The target was a DNA-binding protein from Bacillota.

Target sequence: MNLENTPDSIKKQYQALLDLMNKNPNSYSVSVTEAAKVLGMDVECLKAAAYQGRCPFAIGGDNGALTNRFTKIPKLAFWNFLNQNYTFQ

Starting antibody Fv, numbered sequentially along each chain: VH: EVQLVQSGAEVKKPGESLRISCKGSGYNITNYYIEWVRQMPGKGLEWMGDIDPGDSDITYSPSFQGHVTISADKSISTAYLQWSSLKASDTAMYYCARDDFLQVEGFDYWGQGTLVTVSS VL: DIVMTQTPLSLPVTPGEPASISCKSSQSLLQKEIGVNMVTWYLQKPGQSPQLLIYWNSKRFSGVPDRFSGSGSGTDFTLKISRVEAEDVGVYYCQNTFQYPLTFGQGTKLEIK

In silico complex, binder last:
Amino acid sequence: MNLENTPDSIKKQYQALLDLMNKNPNSYSVSVTEAAKVLGMDVECLKAAAYQGRCPFAIGGDNGALTNRFTKIPKLAFWNFLNQNYTFQ
Amino acid sequence: EVQLVQSGAEVKKPGESLRISCKGSGYNITNYYIEWVRQMPGKGLEWMGDIDPGDSDITYSPSFQGHVTISADKSISTAYLQWSSLKASDTAMYYCARDDFLQVEGFDYWGQGTLVTVSS
Amino acid sequence: DIVMTQTPLSLPVTPGEPASISCKSSQSLLQKEIGVNMVTWYLQKPGQSPQLLIYWNSKRFSGVPDRFSGSGSGTDFTLKISRVEAEDVGVYYCQNTFQYPLTFGQGTKLEIK
Repeated sequence: MNLENTPDSIKKQYQALLDLMNKNPNSYSVSVTEAAKVLGMDVECLKAAAYQGRCPFAIGGDNGALTNRFTKIPKLAFWNFLNQNYTFQ
Repeated sequence: EVQLVQSGAEVKKPGESLRISCKGSGYNITNYYIEWVRQMPGKGLEWMGDIDPGDSDITYSPSFQGHVTISADKSISTAYLQWSSLKASDTAMYYCARDDFLQVEGFDYWGQGTLVTVSS
Repeated sequence: DIVMTQTPLSLPVTPGEPASISCKSSQSLLQKEIGVNMVTWYLQKPGQSPQLLIYWNSKRFSGVPDRFSGSGSGTDFTLKISRVEAEDVGVYYCQNTFQYPLTFGQGTKLEIK
């Protein structure tokens, strides 16, 4: 994808995504904090969205106990979420 | 209004431990990396490593891996650089700087520096 | 590691005259998808912390006078000051921001003749 003629904000977001994917090349997931940075979102807002099942790239839930909440953001899911508009439009 | 305030100058002997601090204000520290940079007397800038204070994700320069420890306490908006056993060659000015991961605009705000002197 | 090599290391100038500082990287810093060169420039004035001047090779940071400009591509980059002022004295550093480690050049000391 060639982004040379896009606004600086899109260039910055794309570069932030690339840096995130490459920083820990052997990891299959990204942290909620890292994803929130790339999205320009408040970390706690993203955590809340993930816990409520309103985050399309996050896998989360509990195991039947309120103290065992979890959230996982797969790299591939996050990559596809941010890149889907370039492939379908 | 963005400020990075570092702890004061230190005079130490070889073998002593030391932790210096960098406190951010005027912004949300969890939205930025904190970068550490060494400047030996009369020398240039050397990138030491960084930390994401939000999840304590740390990257070290290979030259500093195993020689220093970077950490943060986001509850008090503070990053740390520490040595378990100082050497005379650790004498330098140490800067912290902020890097906006999302903006990718480089190190936009710097602390005032902490002079560390290690001598017998 | 990407090596950043600056020339000259010392640059005496007359006020009002142009100045030019070269920075060469050991590998390309071009990010092809967004079309930018990932090099950053700083000025460290005497007795001060470094300050950001230019990012993405050619973008001036907020508040930086337009007499400062960056150019170049691939492995060869240049910082230019169109008319040097007394307040411009200090040490200029280029930095690789393409990949970790985020290495600096050795610095170029700009001073008034």

All structures and outcomes here were predicted computationally, and none was tested in the laboratory.

The first candidate was heavy Y32R, in CDR-H1, where the tyrosine made no steady contact with the target. The variant was annotated as roughly affinity-preserving in the prediction. The arginine found no lasting partner either, and the starting antibody remained the working design.

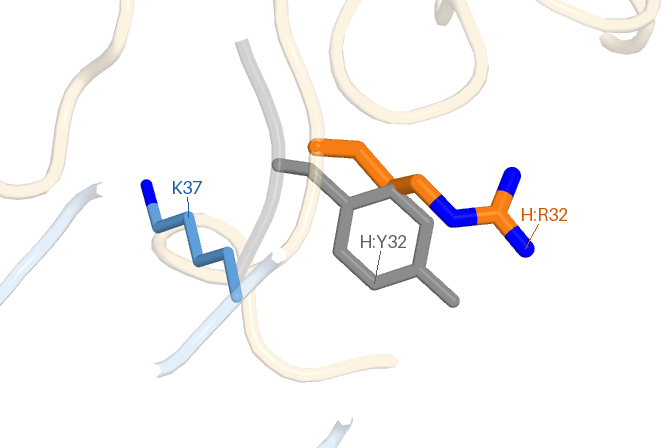
Heavy Y32R near target K37, with the old side chain gray, the new one orange and the target blue. These views use one predicted model apiece and draw its polar contacts as dashes; the text goes by what most predictions agree on, which may be fewer bonds.

Heavy T30D changed a nearby threonine that grazed target K37. The modelled interaction was essentially unaffected. D30 formed a backbone hydrogen bond to K37, which needs no particular side chain, and the change was set aside.

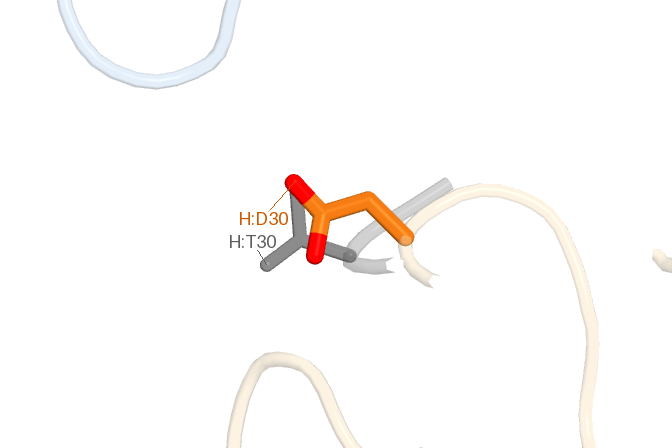
Heavy T30D, with no target residue near enough to be drawn.

Heavy D57N altered a CDR-H2 aspartate that formed a salt bridge with target K23 but lay near the acidic E34. The change was predicted to make the antibody a more potent binder. N57 packed against both residues and hydrogen-bonded to target N24 and E34, so relieving the repulsion probably outweighed losing the bridge. This became the working design.

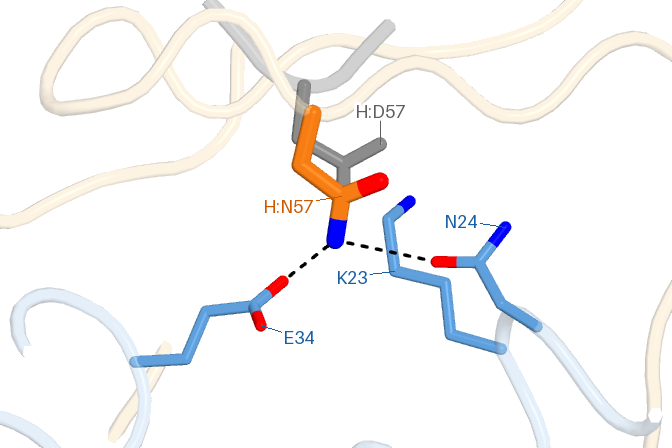
Heavy D57N with target K23, N24 and E34.

Heavy F101W enlarged a CDR-H3 residue that rested against target E34, K37 and V38. The model indicated a stronger interface. W101 kept K37 and V38 and reached A16 and D19, while heavy Y33 gained a hydrogen bond to target E34. The broader ring probably covered this helical surface more fully, and it was carried forward.

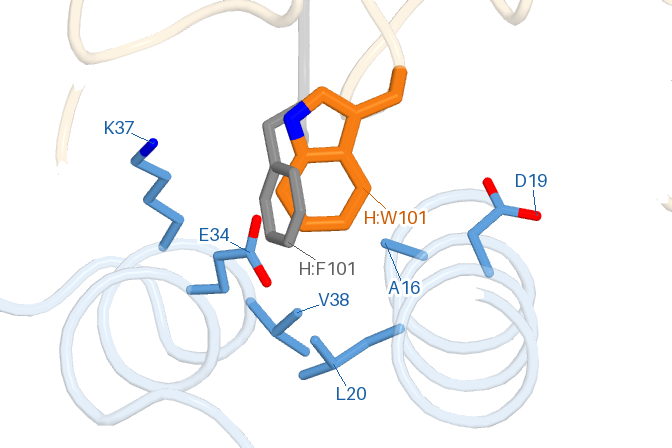
Heavy F101W among target A16, D19, L20, E34, K37 and V38.

Heavy D52E lengthened a CDR-H2 aspartate that bridged to target K37 and pressed against the like-charged E34. Predicted binding was about level with the working design. E52 lay against target T33 and E34 without the bridge, while heavy N31 and D55 found new hydrogen bonds. These shifts may have cancelled out, and D52 stayed.

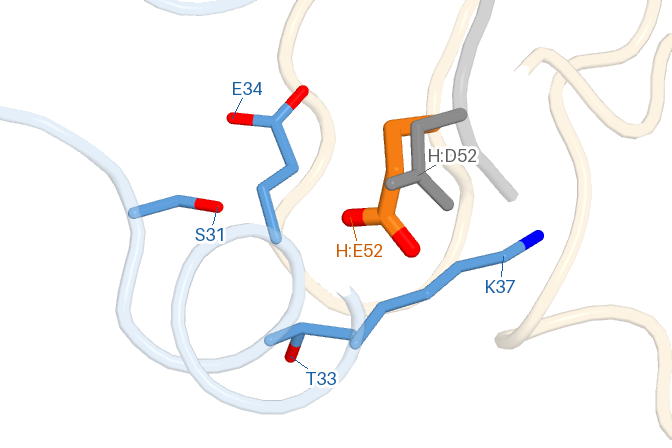
Heavy D52E with target S31, T33, E34 and K37.

Heavy N31A shortened a CDR-H1 residue that only brushed target K37. The prediction classed it as roughly affinity-preserving. Alanine made the same glancing contact, suggesting that the amide contributed little, and the change was not kept.

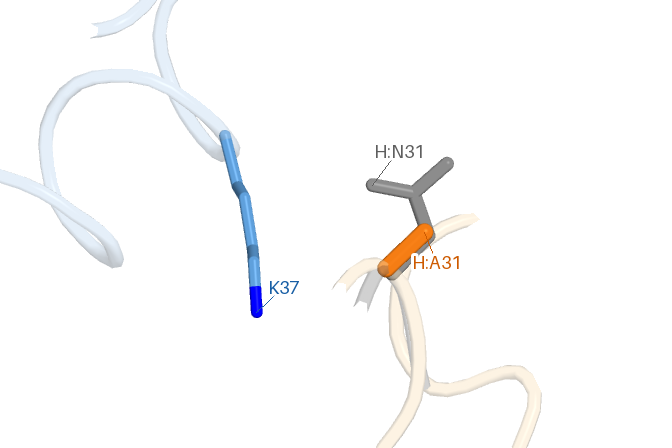
Heavy N31A beside target K37.

The next candidate was heavy N31E+Y33E+D52Y+D55N. N31 skimmed target K37, Y33 packed against K23 and E34 and hydrogen-bonded to E34, and D52 bridged to K37. D55 hydrogen-bonded to target S31, and both aspartates sat against E34.

The modelled interaction suffered badly. E31 made a backbone hydrogen bond to K37, E33 bridged to K23, and N55 hydrogen-bonded to S31 and E34, but Y52 scarcely reached the target. Losing the Y33 ring and the D52 bridge may have been costly, although no single change could be blamed. All four were discarded.

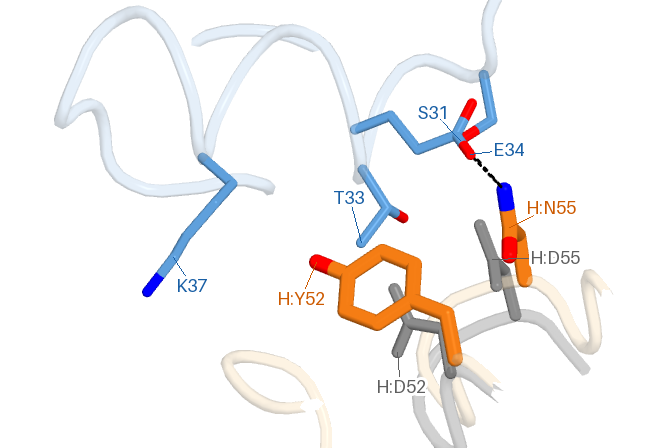
Heavy D52Y and D55N with target S31, T33, E34 and K37.

Heavy D50Y+L102F was then combined with light Y55T+Y100F. Heavy D50 formed a salt bridge with target K23, and light Y100 packed against the same lysine. Heavy L102 leaned on target K37, while light Y55, in the framework, grazed K12.

The combination was predicted to bind less potently. Y50 packed against K23 and hydrogen-bonded to its backbone, both phenylalanines kept their predecessors' contacts, and T55 had no steady partner. The bridges from heavy D50 to K23 and heavy D52 to K37 both vanished, a plausible cost of the set, which was dropped.

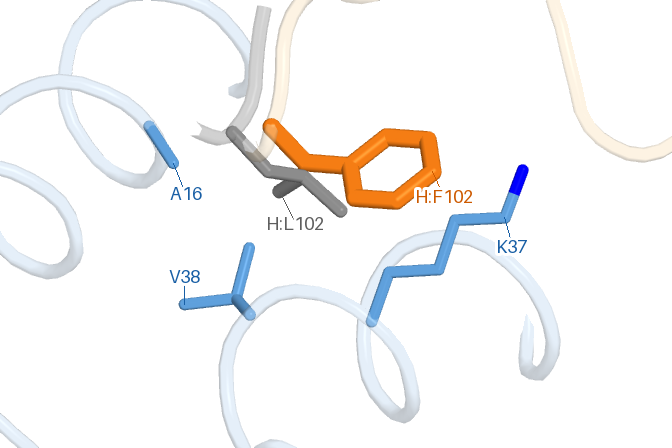
Heavy L102F with target A16, K37 and V38.

Heavy D55E+N57R+Q103E+E105K spanned CDR-H2 and CDR-H3. D55 hydrogen-bonded to target S31 beside the like-charged E34, and N57 contacted K23, N24 and E34. Q103 made a backbone hydrogen bond to target K12, and E105 lay against Q15 near the acidic D19.

The model indicated a strengthened interface. R57 formed a salt bridge with E34, packed against target V30 and S31, and hydrogen-bonded to the S29 backbone. E103 bridged to K12 and K105 to D19, while E55 rested on S31, clear of E34. Better charge matching probably explained the gain, though the individual shares were unknown. All four changes entered the working design.

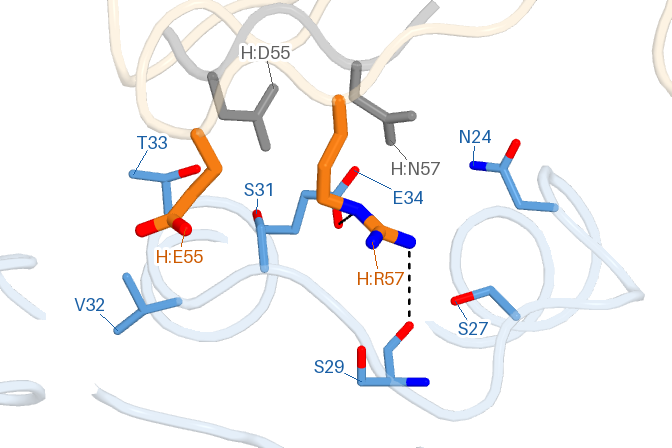
Heavy N57R and D55E with target N24, S27, S29 and S31 through E34.

Heavy R57F replaced that arginine, with its bridge to target E34 and its hold on the S29–S31 loop. Predicted binding showed a loss relative to the working design. F57 still packed against V30 and S31 but made neither polar bond. As with the earlier aspartate, the likely shortcoming was an inability to donate hydrogen bonds near E34. R57 stayed.

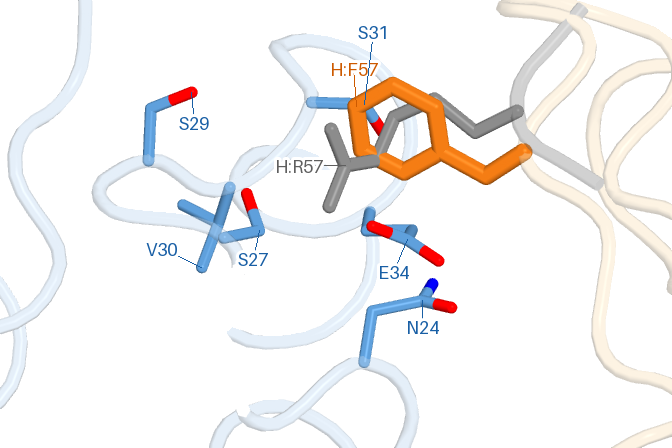
Heavy R57F with target N24, S27, S29, V30, S31 and E34.

Light M38L changed a CDR-L1 methionine lying against target Q15. The variant was annotated as about neutral for predicted affinity. Leucine made the same contact, so either hydrophobic side chain seemed adequate, and M38 was retained.

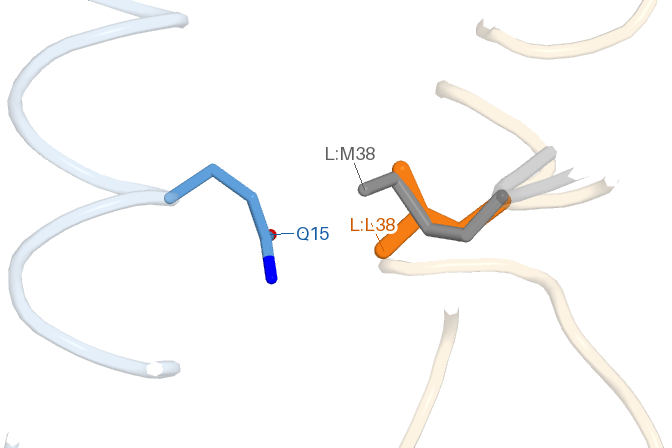
Light M38L beside target Q15.

Heavy Y33L replaced the CDR-H1 tyrosine that packed against target K23 and E34 and hydrogen-bonded to E34. The computed interaction suffered. L33 kept only K23, and the bridge from heavy D50 to that lysine also disappeared. The ring and hydroxyl probably tied together both sides of this site, so Y33 remained.

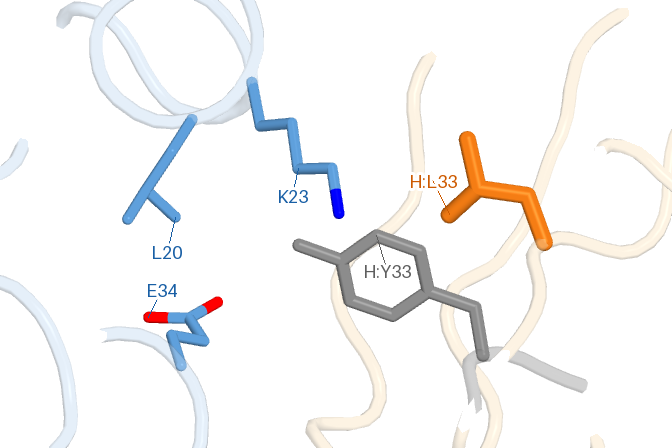
Heavy Y33L with target L20, K23 and E34.

Heavy N31Y returned to a residue that now made a backbone hydrogen bond to target K37. The variant was predicted to bind about as potently as the working design. Y31 kept that bond, packed against target T33, K37 and V43, and hydrogen-bonded to the V43 backbone. Why these additions brought no clear gain was not evident, and the change was left out.

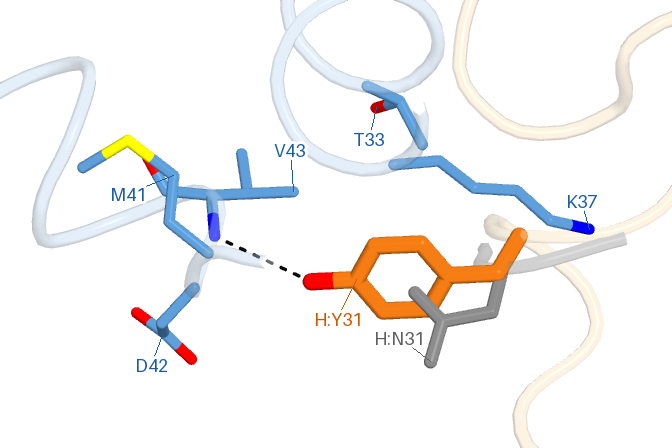
Heavy N31Y with target T33, K37, M41, D42 and V43.

Heavy I58S+L102I was paired with light Q31I+Y100R. Heavy I58 grazed target N24, and heavy L102 packed against K12 and K37. Light Q31 hydrogen-bonded to target Q15 and touched L18, while light Y100 packed against and hydrogen-bonded to K23.

The model indicated a far weaker interface and could not place the antibody reliably, so new contacts were unknown. Removing the Q31 amide and putting a positive charge near K23 were possible causes, neither tested alone. The set was rejected.

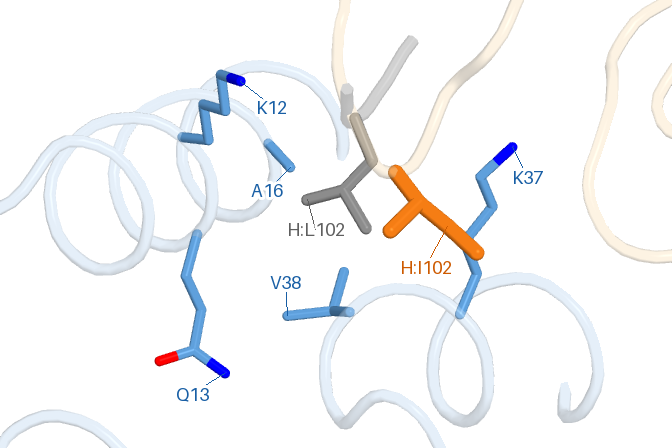
Heavy L102I, overlaid on the working design's pose, with target K12, Q13, A16, K37 and V38.

Heavy E55F was joined with light Q31R+M38I+W56V. Heavy E55 rested on target S31. All three light residues touched target Q15, with Q31 also reaching L18 and W56, in CDR-L2, covering K11 and K12.

Predicted binding fell far below that of the working design, and no dependable binding arrangement emerged. Altering three neighbors of Q15 at once, including the broad tryptophan, may have undone the light chain's grip. None of the changes was kept.

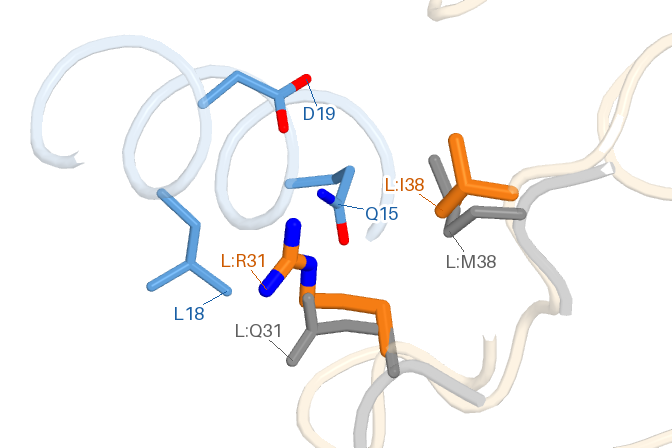
Light Q31R and M38I, overlaid on the working design's pose, with target Q15, L18 and D19.

The best design overall carried heavy D55E+N57R+F101W+Q103E+E105K. It was predicted to bind far better than the starting antibody, with moderate confidence in the modelled interface.

Final sequence: VH: EVQLVQSGAEVKKPGESLRISCKGSGYNITNYYIEWVRQMPGKGLEWMGDIDPGESRITYSPSFQGHVTISADKSISTAYLQWSSLKASDTAMYYCARDDWLEVKGFDYWGQGTLVTVSS VL: DIVMTQTPLSLPVTPGEPASISCKSSQSLLQKEIGVNMVTWYLQKPGQSPQLLIYWNSKRFSGVPDRFSGSGSGTDFTLKISRVEAEDVGVYYCQNTFQYPLTFGQGTKLEIK

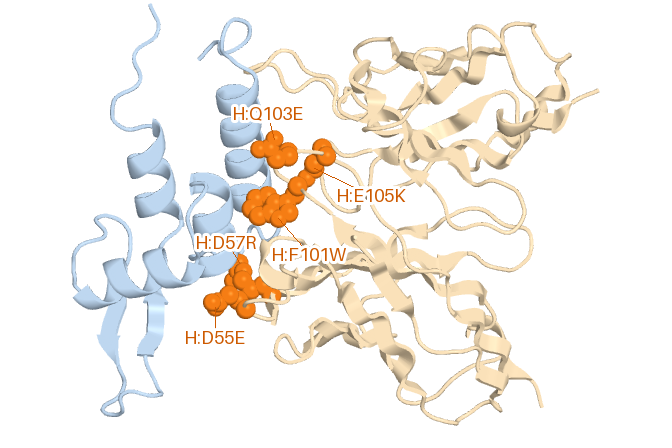
The final complex, with the target pale blue, the antibody pale orange and the changed side chains as orange spheres.

For this target, the predictions favored matched charges around a large aromatic anchor, heavy W101, lying against target A16, E34, K37 and V38. Target E34 was best met by hydrogen-bond donors, namely tyrosine at heavy 33 and arginine at heavy 57. The best design also paired heavy D50, D100 and E103 with target K23, K37 and K12, and heavy K105 with target D19.

On the light chain, the predictions supported keeping polar Q31 and hydrophobic I34 and W56 around target Q15, and Y100 beside target K23, although none of these was changed alone. Heavy 30 to 32 and light 38 tolerated their single changes without clear benefit. The predictions argued against an acid or a purely hydrophobic ring at heavy 57, losing the tyrosine at heavy 33, and replacing several light-chain contact residues together.